User: The target is an SRPBCC family protein from Actinomycetes, or possibly one domain of it, and the binder is an antibody Fv.

Target sequence: MRIAAASTIDLPAREAWSLLTDWERQGAWMPATTVTAQETGDAGDADGRIEARTGIGPLTFRDPMLVTVWQPPRRCEVWHAGRIVRGPGAFTVEPTGPRQCRVTWQEDLDPPFGRIGRITLKVARPLARLGLWIALRRFNRYATRIRRGGR

Starting binder: VH: EVQLVESGGGLVQPGGSLRLSCAASGFDIDDYKMHWVRQAPGKGLEWVASINELFEVTSYADSVKGRFTISADTSKNTAYLQMNSLRAEDTAVYYCARVDDPYSRLGSDDYIYAADYWGQGTLVTVSS VL: DIQMTQSPSSLSASVGDRVTITCRASQSIDNELAWYQQKPGKAPKLLIYSASKLQSGVPSRFSGSRSGTDFTLTISSLQPEDFATYYCQQNYMEPYTFGQGTKVEIK

Modelled complex:
Amino acid sequence: MRIAAASTIDLPAREAWSLLTDWERQGAWMPATTVTAQETGDAGDADGRIEARTGIGPLTFRDPMLVTVWQPPRRCEVWHAGRIVRGPGAFTVEPTGPRQCRVTWQEDLDPPFGRIGRITLKVARPLARLGLWIALRRFNRYATRIRRGGR
Amino acid sequence: EVQLVESGGGLVQPGGSLRLSCAASGFDIDDYKMHWVRQAPGKGLEWVASINELFEVTSYADSVKGRFTISADTSKNTAYLQMNSLRAEDTAVYYCARVDDPYSRLGSDDYIYAADYWGQGTLVTVSS
Amino acid sequence: DIQMTQSPSSLSASVGDRVTITCRASQSIDNELAWYQQKPGKAPKLLIYSASKLQSGVPSRFSGSRSGTDFTLTISSLQPEDFATYYCQQNYMEPYTFGQGTKVEIK
Repeated sequence: MRIAAASTIDLPAREAWSLLTDWERQGAWMPATTVTAQETGDAGDADGRIEARTGIGPLTFRDPMLVTVWQPPRRCEVWHAGRIVRGPGAFTVEPTGPRQCRVTWQEDLDPPFGRIGRITLKVARPLARLGLWIALRRFNRYATRIRRGGR
Repeated sequence: EVQLVESGGGLVQPGGSLRLSCAASGFDIDDYKMHWVRQAPGKGLEWVASINELFEVTSYADSVKGRFTISADTSKNTAYLQMNSLRAEDTAVYYCARVDDPYSRLGSDDYIYAADYWGQGTLVTVSS
Repeated sequence: DIQMTQSPSSLSASVGDRVTITCRASQSIDNELAWYQQKPGKAPKLLIYSASKLQSGVPSRFSGSRSGTDFTLTISSLQPEDFATYYCQQNYMEPYTFGQGTKVEIK
């Protein structure tokens, strides 16, 4: 199932990229999420490993990811290798002005638990797309707050 | 076997409207960014508009903004350019082109970031 | 907007000549530049992408390079089929602007 969202970010593309790829700070704009980056090669290698833990209380799941494409400052692709979240995902940063860019986020996930999982994802697709868009809006607030507060 | 075929060009009076079509085959249009690029007689190339249907993102050159609308119908695998309030300076050959954009296509190590396939073009003439 | 200044506007050359065409961006565009070839009455054809990468099916006599905001298309030994108009285009940021074109003619 493909889920995709895009949003304007009020930062230059390179600054947005730097904040977006600071994996272990992702929890600052993604509630209920902690991310650990694993040391598996040089920075910017396509063999990097990331693990996100997402959820609230007992409804927390692991989302291990392998970085499959690393093209700074434009594109990062991952492969979700978990039991529940599986398949390719990507985000991109496209400059649209000197202090502005467009960030896209897409996922093409295998349905969990076979055919029943596929039906559930199809019905939830508009909500999942909205969720990605909301995350991008939260990122914009976080990123612009850091720019103003930090310099 | 990637192919793009434009149609819908013709002669139109100033202030008139035309709709161009770009029928795509050999790939899914929502996996790529699509451009419309025009070329006035004896002149260079000018980017006009782009669509990434997957993300519902469209963009336009200032010269056509507010008058032209780019759209796509993924069920027909076709991109469109609706041209309203046409002017003499809109006279050109209009090409559609596929752009290999990294956020549109997953699972590739090498993205082109350029228009790798073009249609044959369709002529739009705006004259009294 | 990013302006792409292409030079020369035209040149005359003989078969076998080394031909160099330049394109300058008005600001940094990283490697986000493509070169196209266009013959009369035909659509453009992609030659070079990402400033220096050769498109599949394009002869190895074509090469591209970058120095800062200056980009160069080189044809190492001009062939009869290379007489055409060449365009650069930046793909870094909207609007995706083209250079004015360089017409390569038979001397």

Where does the antibody sit?

Model: Mostly on the target's strands, where a patch around A4, A6, T104 and Q106 lies among charged residues such as R2, R74, R75, E77, E94 and R102. A helix contributes R129. Every structure and outcome here comes from prediction, and none is measured.

The prefixes H: and L: mark the antibody's heavy and light chains, each numbered sequentially, and residues without a prefix belong to the target. Each variant is compared with the baseline, the best design so far.

User: What happens with H:E56D, H:L106I and H:S108V together?

Model: Predicted binding is about the same, so the baseline stays. In CDR-H2, the shorter aspartate gives up the salt bridge from H:E56 to R129. In CDR-H3, isoleucine keeps the leucine's packing against P88 and Q106 but not E77 or A90, while H:S108 had little contact to lose. The interface seems to tolerate these losses.

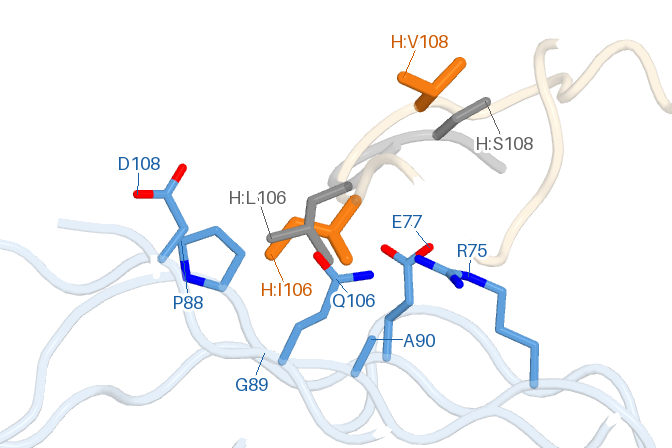
H:L106I and H:S108V near E77, P88, A90 and Q106, with old side chains in gray, new ones in orange and target residues in blue. In every panel, a dashed line is a polar contact in that particular model; the discussion ignores those that don't recur across predictions.

User: How about L:D30N in CDR-L1?

Model: This variant is neither a better nor a poorer predicted binder, and it is not kept. The aspartate forms a salt bridge with R14, whereas the neutral asparagine only grazes P73. That charge pair appears dispensable.

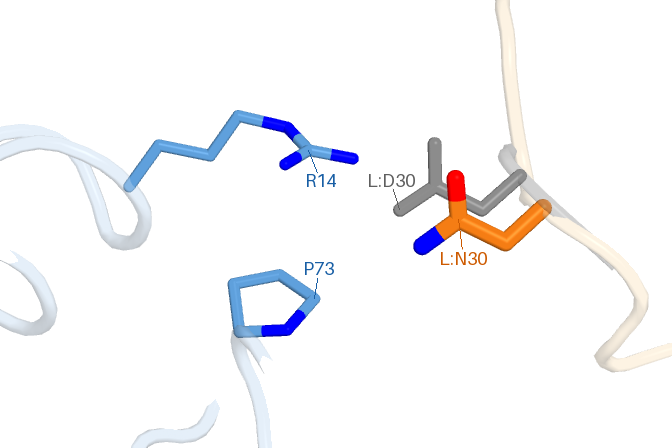
L:D30N with target residues R14 and P73.

User: And H:F55M with H:S108W?

Model: The pair makes a far poorer predicted binder and is dropped. In the baseline, the H:F55 ring in CDR-H2 lies across A4, A5, A6, T104 and Q106, while H:S108 hardly reaches V69 and E77. The variant has no reliable docked structure, so its contacts cannot be read. Losing the flat ring could be responsible, as could adding a bulky tryptophan to CDR-H3.

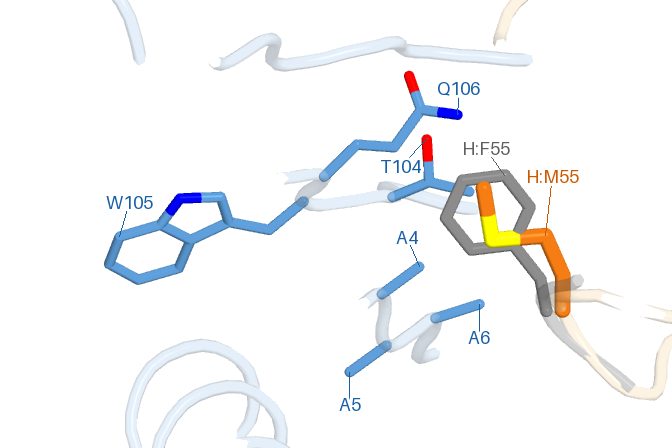
H:F55M beside A4, A5, A6, T104 and Q106.

User: What does H:F55L do alongside L:D30N?

Model: The result is a poorer predicted binder, so neither edit is kept. Leucine reaches A4 and T104 but leaves A5, A6 and Q106. The R14 salt bridge goes again, and H:Y111 stops packing against R75 while H:Y113 loses its hydrogen bond to Q71. Since L:D30N alone makes little difference, H:F55L is the likely cause. Small alanines probably leave a shallow surface that a broad ring covers better than a branched side chain.

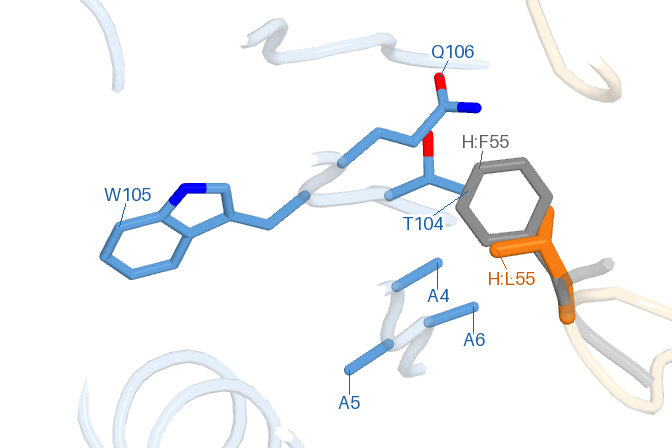
H:F55L with A4, A5, A6, T104 and Q106.

User: What about H:Y111T in CDR-H3?

Model: It comes out level as a predicted binder, leaving the baseline in place. The tyrosine rests against Q71 and R75 and hydrogen-bonds to R75 and E77. Threonine makes no lasting contact, and L:M93 also slips off T96. A residue can evidently look well connected without being essential.

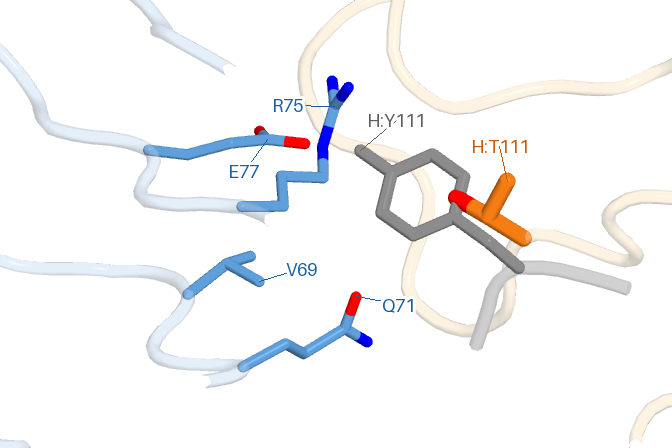
H:Y111T near Q71, R75 and E77.

User: Suppose H:D109E, L:Y92N and L:Y96L are combined.

Model: That gives a far poorer predicted binder, which is discarded. In the baseline, H:D109 makes a backbone hydrogen bond with Q71. In CDR-L3, L:Y92 makes one with R74 and packs against P95, and L:Y96 hydrogen-bonds to E94. No trustworthy arrangement emerges for the variant. Removing both tyrosines plausibly weakens the light chain's hold, but the effects of the edits cannot be separated.

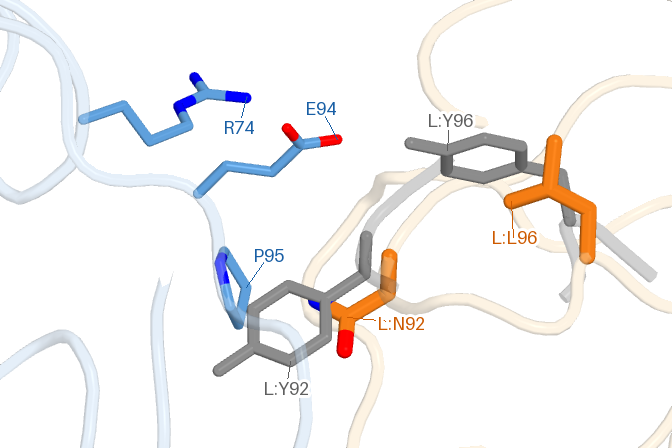
L:Y92N and L:Y96L with R74, E94 and P95.

User: How does H:Y113R fare?

Model: It is a better predicted binder and becomes the baseline. This CDR-H3 tyrosine hydrogen-bonds to Q71, and the arginine loses that bond and sits near R74, another positive charge. The gain belongs to this single edit, but the contacts do not explain it.

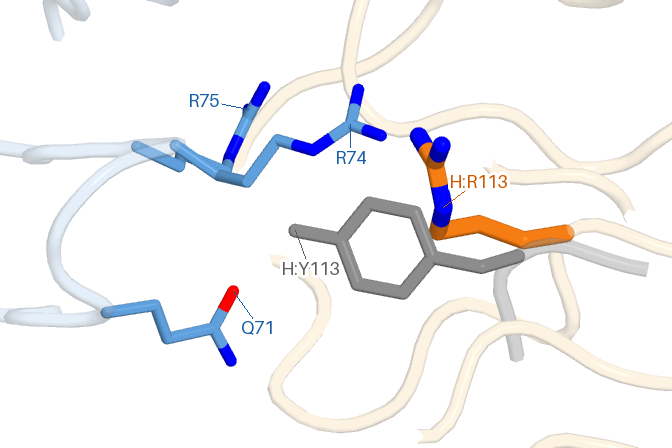
H:Y113R near Q71, R74 and R75.

User: On that baseline, what comes of H:P102S, H:R105A and H:Y111L?

Model: There is no real change in predicted binding, and the edits are left behind. All of these CDR-H3 positions meet R75. Serine keeps the proline's backbone hydrogen bond but not its packing, alanine loses the arginine's backbone bond, and leucine keeps the tyrosine's packing without its hydrogen bond. R75 seems to accept a range of neighbors.

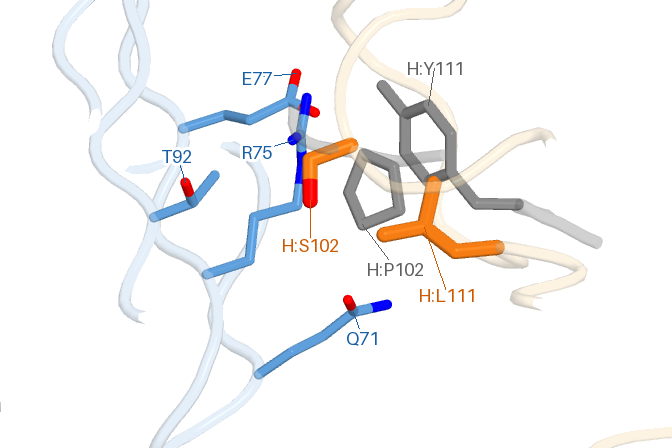
H:P102S and H:Y111L with Q71, R75, E77 and T92.

User: And H:N52E, H:P102G and H:S104G?

Model: Together they yield a better predicted binder, and all carry forward. In CDR-H2, H:N52 has no stable contact, and the glutamate lands near the like-charged E94. H:P102 packs against R75 and makes a backbone bond with it, and H:S104 makes one with R2, but the glycines only brush those residues. H:Y103 also leaves T92, and H:R105 loses its bond to R75.

These contacts do not account for the gain. Glycines may let CDR-H3 adopt a more comfortable backbone shape, though no edit can be credited alone.

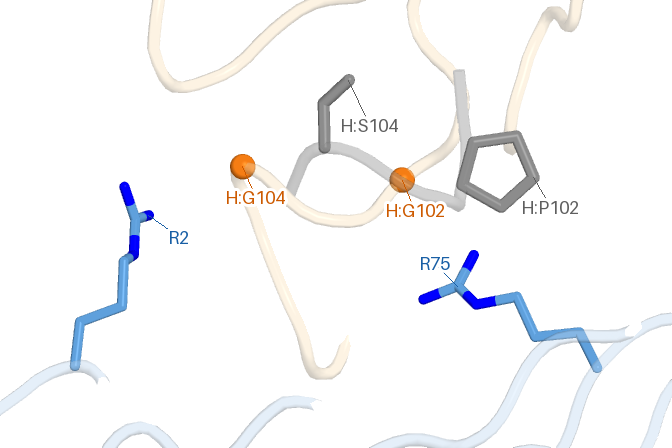
H:P102G and H:S104G with R2 and R75.

User: What about H:G102W with L:N91D?

Model: This variant is a poorer predicted binder, and the baseline holds. Tryptophan adds packing against R75 and T92, where glycine hardly touches the target, but H:L106 loses A90. Position L:91 in CDR-L3 has no persistent target contact with either side chain. The large ring may displace the loop, or the new charge may disturb the antibody itself.

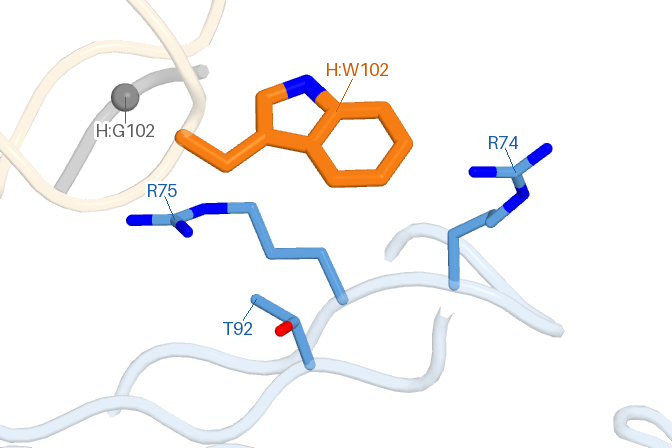
H:G102W beside R74, R75 and T92.

User: What do H:Y103S and H:L106I do together?

Model: They make a better predicted binder, which takes over as the baseline. Serine loses the tyrosine's backbone bond to Q106, while isoleucine covers the same residues as leucine: E77, P88, G89, A90 and Q106. Elsewhere, the H:G102 backbone gains hydrogen bonds to R75 and Q106, H:F55 picks up A5, and H:D109 releases Q71.

A smaller residue at H:103 may let the loop settle against the strands. H:L106I appears earlier without a gain, but with different partners and another baseline, so the credit stays with the pair.

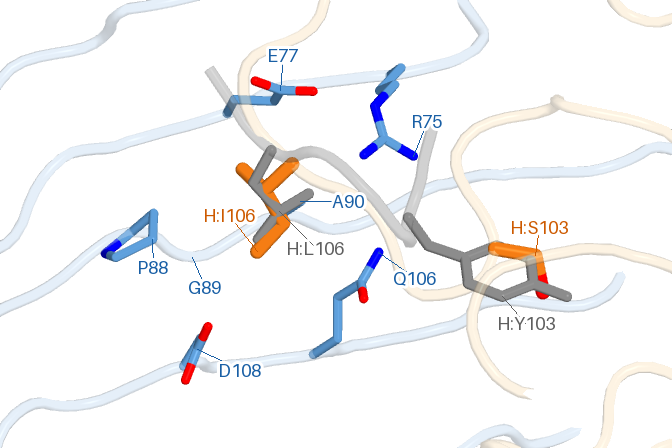
H:L106I and H:Y103S with R75, E77, P88, G89, A90 and Q106.

User: How about H:R105T?

Model: As a predicted binder it roughly matches the baseline, and it is not adopted. Threonine keeps the backbone bond to R75 and adds one to Q106, while H:G104 loses its bond to Q106 and L:M93 leaves G97. The position seems to work through its main chain, which also fits the tolerance of alanine earlier.

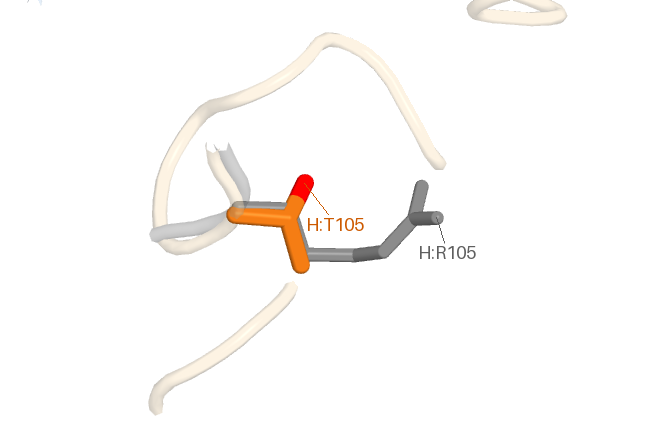
H:R105T, with no target residue close enough to be drawn.

User: And H:K33N with H:L54V?

Model: A poorer predicted binder results, so both are set aside. H:K33 in CDR-H1 forms a salt bridge with E94, which the short, neutral asparagine cannot replace. H:L54 in CDR-H2 packs against R2 and A4, while the shorter valine only skims them and R129. Either loss could matter, and the lysine may also help offset the acidic H:E52 and L:E94 near the target's E94.

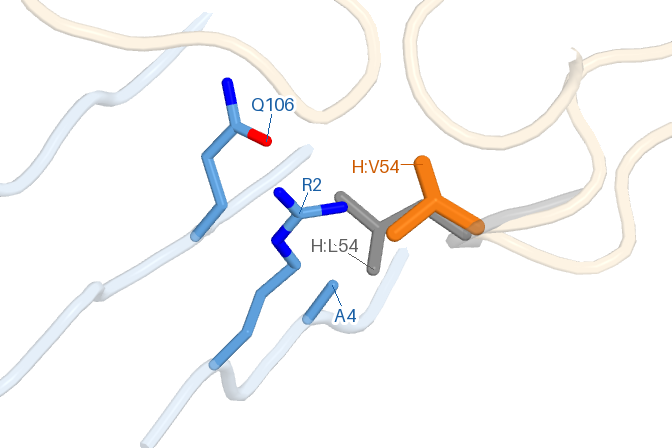
H:L54V near R2, A4 and Q106.

User: What happens with H:G104Q?

Model: It is a poorer predicted binder and is not carried forward. The glycine backbone hydrogen-bonds to R2 and Q106, and glutamine keeps only the bond to R2. H:F55 and H:G102 also lose Q106, and H:D101 comes near the like-charged E94. New backbone bonds from H:S103 to Q106 and from H:D109 to Q71 apparently do not compensate. A long side chain here probably disrupts the close fit around Q106.

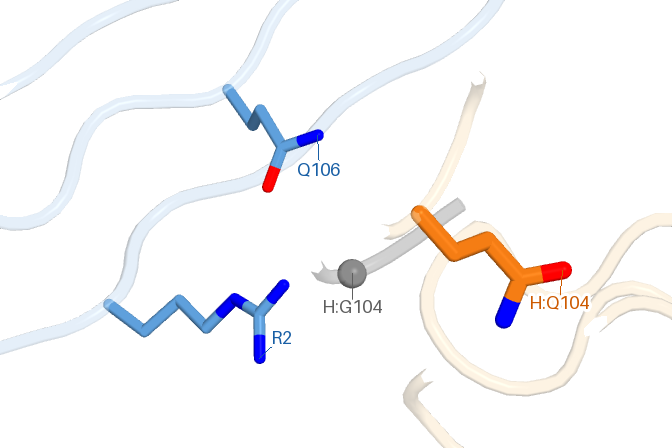
H:G104Q with R2 and Q106.

User: What about H:G102V, H:R105S and H:G107Y?

Model: This combination is a far poorer predicted binder, and the baseline stands. Valine keeps the backbone bond to R75 but loses the one to Q106, and serine scarcely reaches R75. Tyrosine trades the H:G107 backbone bond to E77 for packing against P88 and D108 and a hydrogen bond to D108. Meanwhile H:G104 lets go of R2, H:I106 leaves E77, and H:D101 approaches E94.

Because H:105 tolerates other edits, the replaced glycines are the likelier cause, perhaps through crowding or lost backbone freedom.

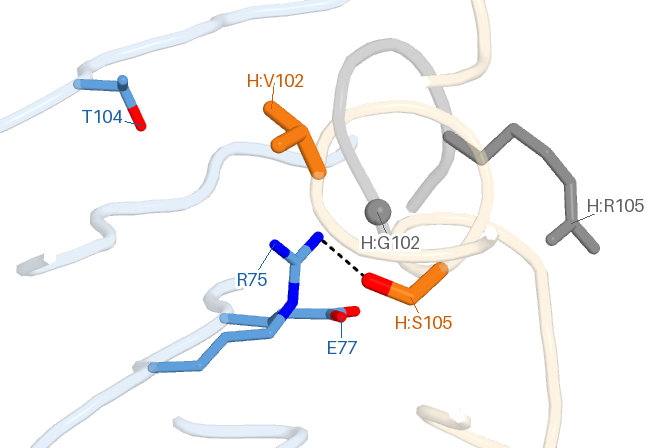
H:G102V and H:R105S with R75, E77 and T104.

User: Which design is best overall?

Model: The one carrying H:N52E, H:P102G, H:Y103S, H:S104G, H:L106I and H:Y113R. It is a far better predicted binder than the start, with a confidently modelled interface.

Final binder: VH: EVQLVESGGGLVQPGGSLRLSCAASGFDIDDYKMHWVRQAPGKGLEWVASIEELFEVTSYADSVKGRFTISADTSKNTAYLQMNSLRAEDTAVYYCARVDDGSGRIGSDDYIRAADYWGQGTLVTVSS VL: DIQMTQSPSSLSASVGDRVTITCRASQSIDNELAWYQQKPGKAPKLLIYSASKLQSGVPSRFSGSRSGTDFTLTISSLQPEDFATYYCQQNYMEPYTFGQGTKVEIK

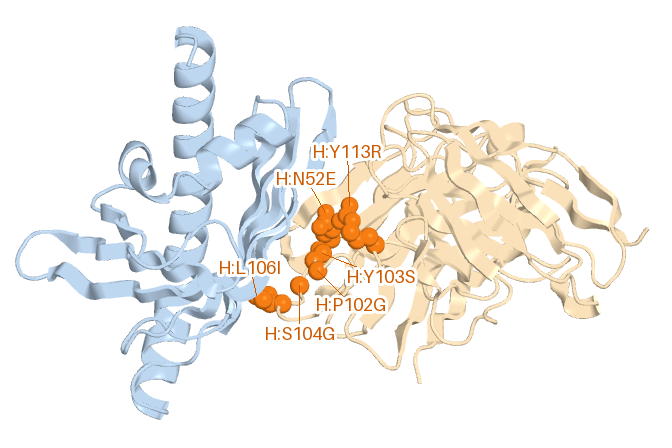
The whole final complex, with the target in pale blue, the binder in pale orange and side chains that differ from the start as orange spheres.

User: So what does this target want from a binder?

Model: The predictions favor an aromatic ring at H:55 over A4 to A6, T104 and Q106, and leucine or isoleucine at H:106 against P88 to A90. They favor small residues from H:102 to H:104, with glycine at H:102, H:104 and H:107, where the backbone bonds to R2, R75, E77 and Q106. Arginine is preferred to tyrosine at H:113, for reasons the contacts leave open.

On the evidence of combined edits, the predictions also favor keeping H:K33 opposite E94, H:L54 against R2 and A4, and the tyrosines L:Y92 and L:Y96. There is more freedom at H:105, H:111 and L:30. They disfavor giving up the H:F55 ring or putting bulky side chains in place of the CDR-H3 glycines, even when those side chains add contacts.